Researcher: How does a minibinder grip a site where aromatic and aliphatic side chains, which favor burial, sit beside charged and polar groups that need partners or water? The target is a DUF4440 domain-containing protein from Actinomycetes.

Target sequence: MDTETGTRTHAADLEAIRAVVATVERSQQRKDPDAFLALFRPDAVWTTAHGKVLIGLDAISAFTRTVLPAADWSGQVTYEVAHVLFIRPDVAAVKIRQRYLAPDEESEGAPLYVMSRDDDGRWLLTAGQNTEVVES

Starting binder: MDIVRYRLGKDMTVIRNRRTRTLDVYYKGNYYRFRYDDDNDDFTDLRLEIKDGDADPEEVRSALLYKLMKGM

Predicted complex (target, then binder):
Amino acid sequence: MDTETGTRTHAADLEAIRAVVATVERSQQRKDPDAFLALFRPDAVWTTAHGKVLIGLDAISAFTRTVLPAADWSGQVTYEVAHVLFIRPDVAAVKIRQRYLAPDEESEGAPLYVMSRDDDGRWLLTAGQNTEVVES
Amino acid sequence: MDIVRYRLGKDMTVIRNRRTRTLDVYYKGNYYRFRYDDDNDDFTDLRLEIKDGDADPEEVRSALLYKLMKGM
Repeated sequence: MDTETGTRTHAADLEAIRAVVATVERSQQRKDPDAFLALFRPDAVWTTAHGKVLIGLDAISAFTRTVLPAADWSGQVTYEVAHVLFIRPDVAAVKIRQRYLAPDEESEGAPLYVMSRDDDGRWLLTAGQNTEVVES
Repeated sequence: MDIVRYRLGKDMTVIRNRRTRTLDVYYKGNYYRFRYDDDNDDFTDLRLEIKDGDADPEEVRSALLYKLMKGM
């Protein structure tokens, strides 16, 4: 008995989710606020690794447009999808390993993104909570 | 009291006081106080109020903004 069709194609959704995360990575590397902000639902909720709470895309946009262009890192930014948990067929918790790598600097975040698929089949950033990985 | 402490990486501590609308930034042995206008401010238009250290306040501000963006 083949049940893969009955559970919908997770492979297609996984590919779409990874594409969204790749766009996050690219927008951060290029310091492109428009590309980053286009990935959000208008009602998304976010908390940064530093505890800044941003409710709604207007708040997320104001923060991003202030800080992203002003940040000056010359190294590499990578966002690796570590795990995808489908809560529902159209809702996923996405665990990411976020790294900033430069010759004399390295840092890591462990954000959790909640993503949801809209009526057009697009996966969008719906909620986010980041945590900075710290050394003891 | 509306005081929040941010630890930004291993080398920056920021104390935000929402009553006075100030950020006290401790960075590599330097201490700077910045003032902001709006509690919904995302660290825009930070104005230097106190400087205790040799580092250029603009370098400190740039380091702060860099560390904040890494938190998304």

Modeller: Each mutant is compared with the current lead, the best design so far. All structures and binding changes here are computed predictions, not laboratory measurements.

Researcher: After Lys67Tyr+Lys70Phe in the binder's helix, how well does it bind?

Modeller: Less well, by prediction. Lys67 only grazes target His50, but Lys70 rests against target Tyr100, forms a salt bridge with Glu105 and hydrogen-bonds to Ser107. Phenylalanine can make neither polar bond, a possible cause, though the mutant cannot be placed reliably.

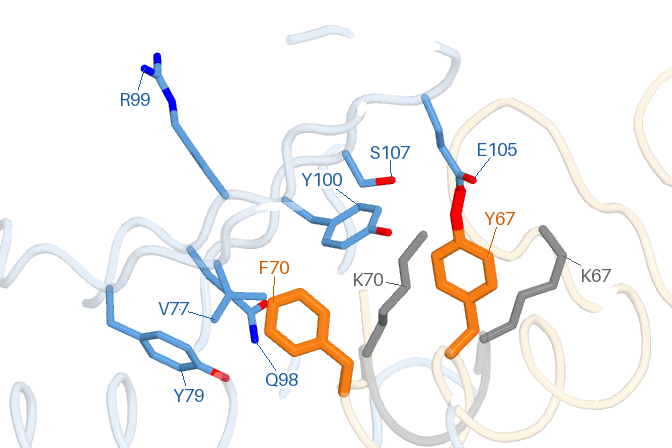
Lys67Tyr+Lys70Phe near target Tyr100, Glu105 and Ser107, with old side chains gray, new ones orange and target residues blue. Each close-up shows one of several predicted models, with close polar atoms joined by dashes; the discussion ignores those that don't recur across predictions.

Researcher: Does Asp42Pro+Met69Ala impair binding?

Modeller: No, predicted binding is about the same, and the starting design stays. In a binder loop, Pro42 gives up the salt bridge to target Lys52. In the helix, Ala69 keeps target Val67 and trades Leu68 for Trp73. The two effects could be small or could cancel.

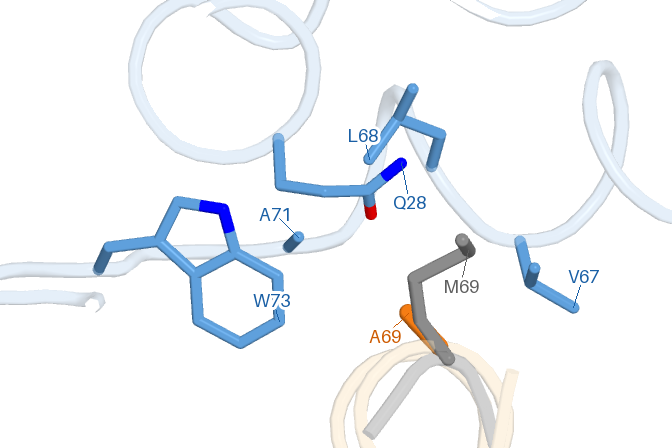
Met69Ala beside target Val67, Leu68 and Trp73.

Researcher: Does the Arg7Met+Leu68Ala mutant still hold onto the target as well?

Modeller: Yes, about as well in the model, so the current lead stands. Strand position 7 is peripheral with either side chain. Shortening helix residue Leu68 loosens its contact with target His50, while binder Phe43 gains target Phe63, perhaps compensating.

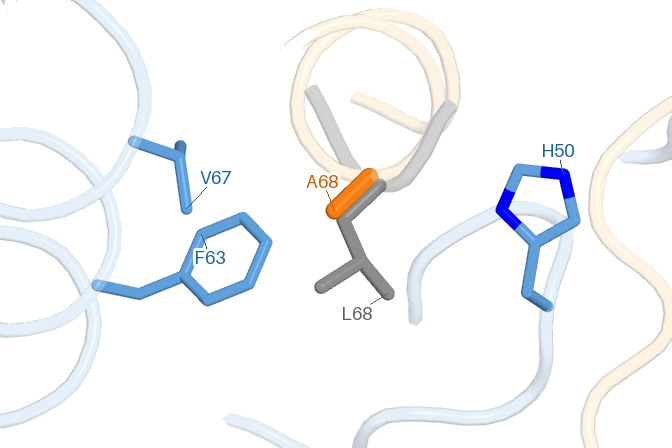
Leu68Ala beside target His50, Phe63 and Val67.

Researcher: Does Phe43Ala+Thr44Tyr improve complementarity at the interface?

Modeller: No, computed binding is essentially unchanged, and neither loop replacement is kept. Position 43 loses a marginal contact with target Thr66, and Tyr44 leans on that threonine where Thr44 hydrogen-bonds to it, apparently an even exchange.

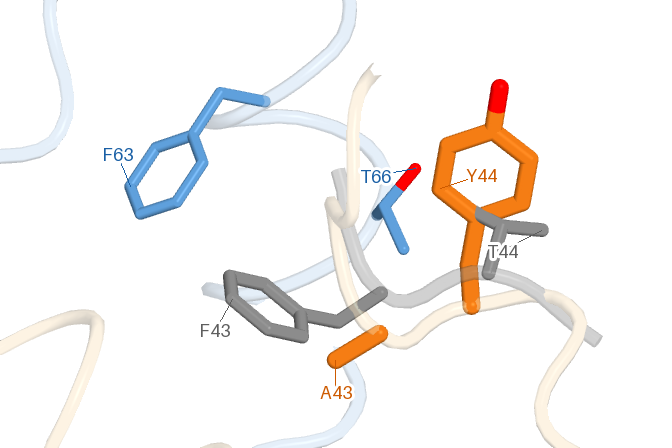
Phe43Ala+Thr44Tyr near target Phe63 and Thr66.

Researcher: Rate Met69Ala alone: helps, hurts, or neutral?

Modeller: It helps greatly in the prediction and becomes the current lead. Ala69 again sits against target Val67 and Trp73. Binder Phe43 gains target Phe63, binder Leu68 gains target Val67, and binder Tyr66 hydrogen-bonds to target Tyr100, although the bond to target Ser107 and packing against target Trp46 go. The smaller side chain probably lets its neighbors settle closer. By comparison, Asp42Pro seems to cancel this gain in the earlier pair.

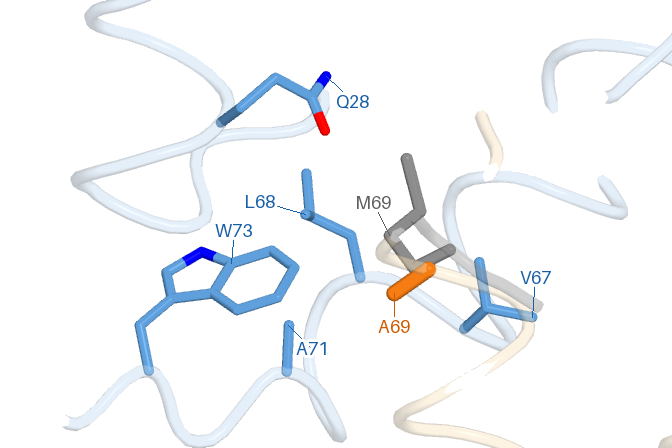
Met69Ala among target Val67, Leu68, Ala71 and Trp73.

Researcher: After Gly71Pro, how well does the binder bind?

Modeller: Much less well, the model suggests, with no dependable placement. At the helix's end, Gly71 uses its backbone to hydrogen-bond to target Ala49 and Asn130. Proline lacks an amide hydrogen and restricts the backbone, which likely upsets that arrangement.

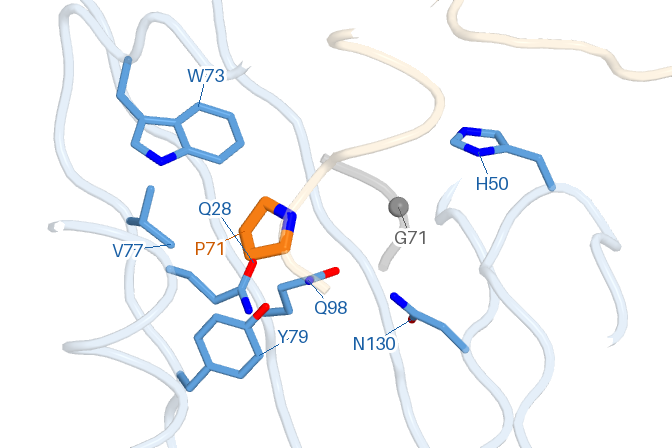
Gly71Pro laid onto the earlier design's pose, near target His50, Gln98 and Asn130.

Researcher: Does Tyr6Glu+Lys67Ser impair binding?

Modeller: Yes, predicted binding is impaired. On the binder's first strand, Tyr6 lies against target His50, which Glu6 hardly reaches. Position 67 only skims that histidine either way. Lost ring packing is a plausible cause, but neither replacement is isolated.

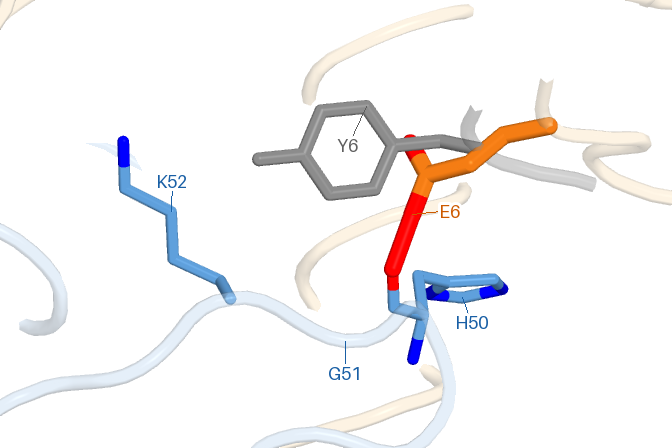
Tyr6Glu beside target His50, Gly51 and Lys52.

Researcher: Does Lys10Tyr+Leu68Gln hold on as well as the current lead?

Modeller: No, it is expected to hold less well. Binder loop residue 10 loses a salt bridge to target Glu135, and polar Gln68 gives up leucine's packing against target Val67. Binder Thr44 also loses its bond to target Thr66. Since Leu68Ala is tolerated in an earlier pair, I would not blame position 68 alone.

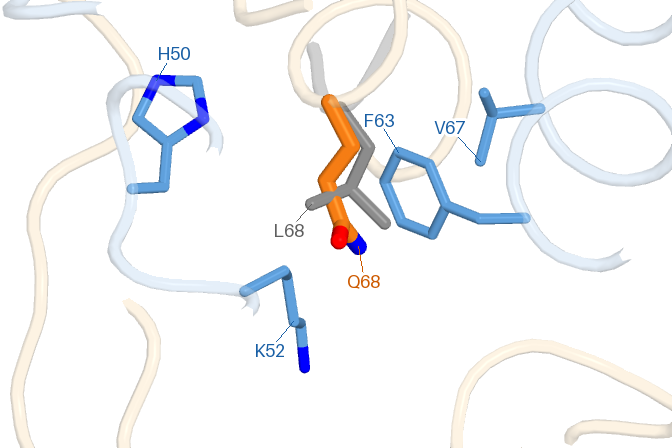
Leu68Gln near target His50, Phe63 and Val67.

Researcher: Does Tyr66Met+Gly71Lys improve complementarity?

Modeller: No, modelled binding stays level, and neither is kept. In the helix, Met66 retains target Trp73 but loses tyrosine's hydrogen bonds to target Tyr100 and Glu105. Lys71 preserves both backbone bonds and adds contact with target Ala49, Glu108, Gly109 and Glu132. So position 71 can apparently house a flexible side chain.

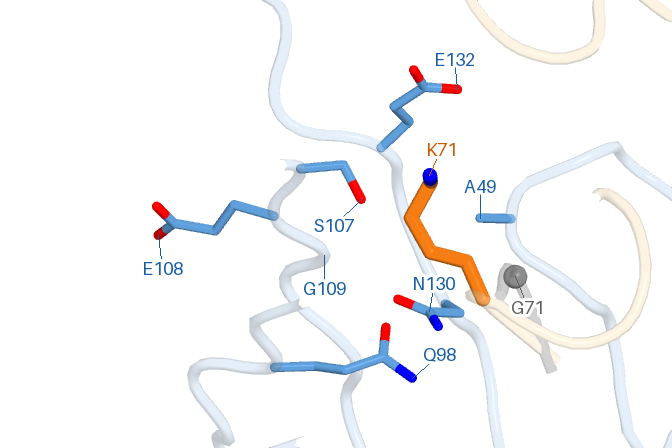
Gly71Lys among target Ala49, Glu108, Asn130 and Glu132.

Researcher: How would you rate Asp41Asn+Met72Leu?

Modeller: It helps predicted binding, and both replacements join Ala69 in the current lead. Loop residue 41 still just brushes target Ala62. Terminal Leu72 keeps target Phe36, Phe63 and the backbone bond to Trp46, while shedding Thr64 and Val67. Binder Lys70 regains target Ser107. Branched leucine may suit this aromatic pocket, but the contacts do not clearly explain the gain.

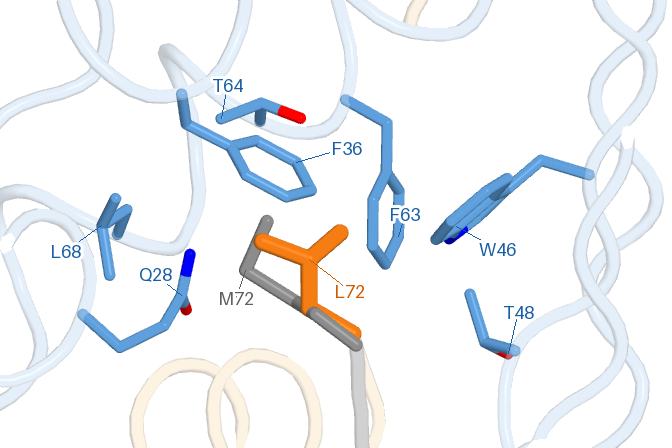
Met72Leu among target Phe36, Trp46 and Phe63.

Researcher: After Tyr6Glu+Lys70Asn, how well does it bind?

Modeller: Far less well, according to the prediction. Asn70 keeps the backbone bond to target Gln98 and contact with Tyr100, but loses Trp73, Ser107 and the Glu105 salt bridge. Tyr6 is only marginally engaged in this lead, so lysine's length and charge probably matter, although Tyr6Glu may contribute.

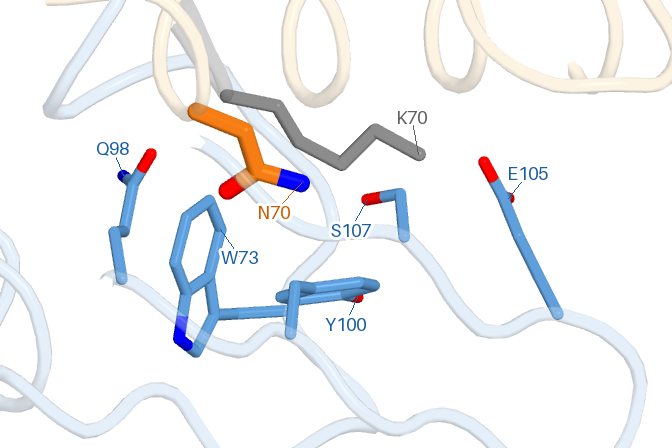
Lys70Asn near target Trp73, Tyr100, Glu105 and Ser107.

Researcher: Does Ala69Phe+Gly71Tyr impair binding?

Modeller: Yes, severely in the model, which finds no trustworthy arrangement. Ala69 fits against target Val67 and Trp73, and Gly71 lies close to the target's backbone. Two added rings plausibly overcrowd this space, though either could be responsible.

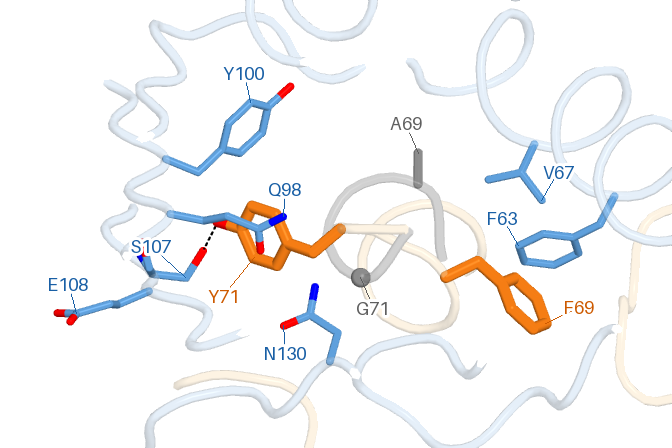
Ala69Phe+Gly71Tyr near target Val67, Gln98 and Asn130.

Researcher: Does Gly71Ala+Leu72Arg still hold on as well?

Modeller: No, its predicted hold is far weaker. Ala71 keeps the bond to target Ala49 but loses Asn130. Arg72 hydrogen-bonds to target Gln28 and, through its backbone, Asn130, yet loses Phe36. Putting a charge among hydrophobic residues may cost more than those bonds repay.

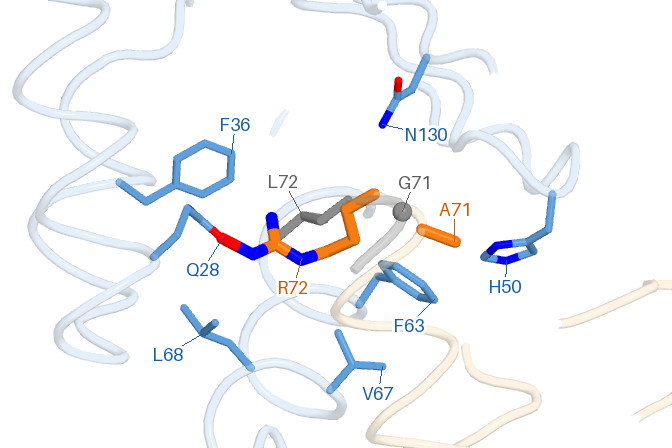
Gly71Ala+Leu72Arg near target Gln28, Phe36, Phe63 and Asn130.

Researcher: Does Arg7Pro improve the fit?

Modeller: No, expected binding is about the same, and it is not kept. Arginine grazes target His50 and Glu132, proline only His50, so there seems little to lose at this strand position.

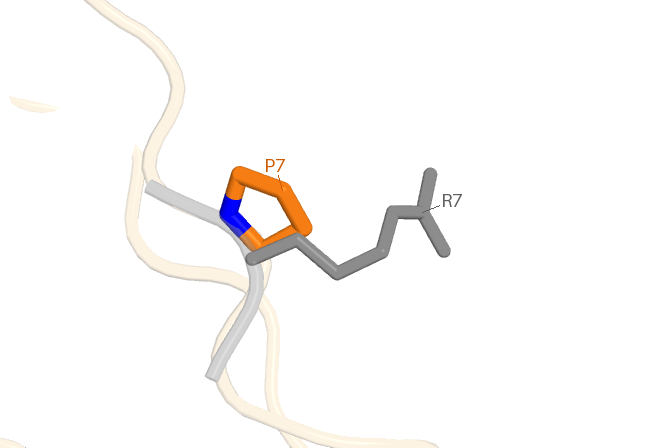
Arg7Pro, with no target residue close enough to be drawn.

Researcher: Does Asn41Leu+Asp42Ser help, hurt, or make no difference?

Modeller: It hurts predicted binding badly. Neither new residue keeps a stable contact, and the salt bridge to target Lys52 disappears. Binder Phe43 and Leu68 also lose target Phe63, and binder Thr44 loses target Thr66. Together with Asp42Pro, this suggests that the aspartate anchors the loop.

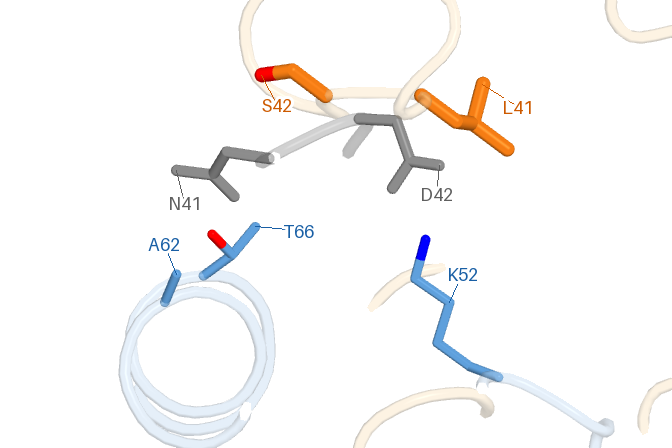
Asn41Leu+Asp42Ser near target Lys52, Ala62 and Thr66.

Researcher: After Thr44Lys+Tyr66Lys, how well does it bind?

Modeller: Much better, by prediction, making this the current lead. Lys66 keeps target Asp72 and Trp73 and exchanges the Tyr100 hydrogen bond for a salt bridge with Glu105. Lys44 gives up the bond to target Thr66, while binder Asn41 now bonds to the backbone of target Ala62. Contacts with target Ser107 and Phe36 are lost. A positive charge near target acids is an attractive explanation, but the loop's new contacts may share the credit.

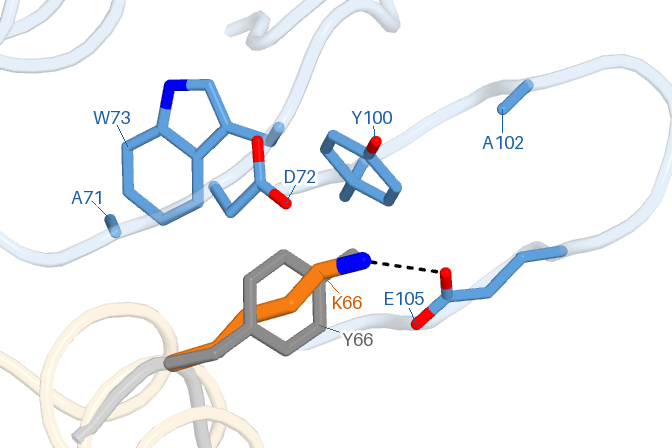
Tyr66Lys near target Asp72, Trp73, Tyr100 and Glu105.

Researcher: Which design is best overall?

Modeller: The one carrying Asp41Asn+Thr44Lys+Tyr66Lys+Met69Ala+Met72Leu. It is predicted to bind far better than the start, with a confidently modelled interface.

Final sequence: MDIVRYRLGKDMTVIRNRRTRTLDVYYKGNYYRFRYDDDNNDFKDLRLEIKDGDADPEEVRSALLKKLAKGL

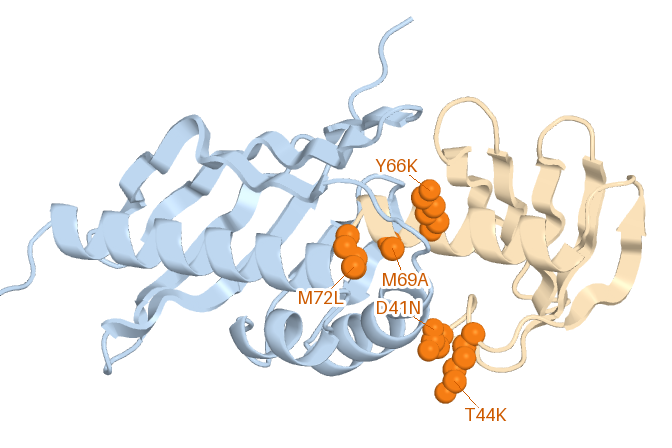
The final complex, with the target pale blue, the binder pale orange and side chains that differ from the start as orange spheres.

Researcher: What does this target want from a binder?

Modeller: The predictions favor an interface carried by the end of the binder's helix. That means long, positive side chains at 66 and 70 for target Glu105 and Trp73, and a small one at 69 against target Val67, the only gain traced to a single replacement. Position 71 should keep its backbone bonds to target Ala49 and Asn130, while leucines at 68 and 72 cover target Phe63 and Val67.

Around that core, they favor an acid at binder position 42 for target Lys52, a hydrogen-bonding asparagine at 41 for target Ala62, and a ring at 6 for target His50. They argue against proline at 71. With less certainty, because the replacements come in pairs, they also disfavor bulky rings at 69 and 71, arginine at 72, and removing the charge at 42 or 70.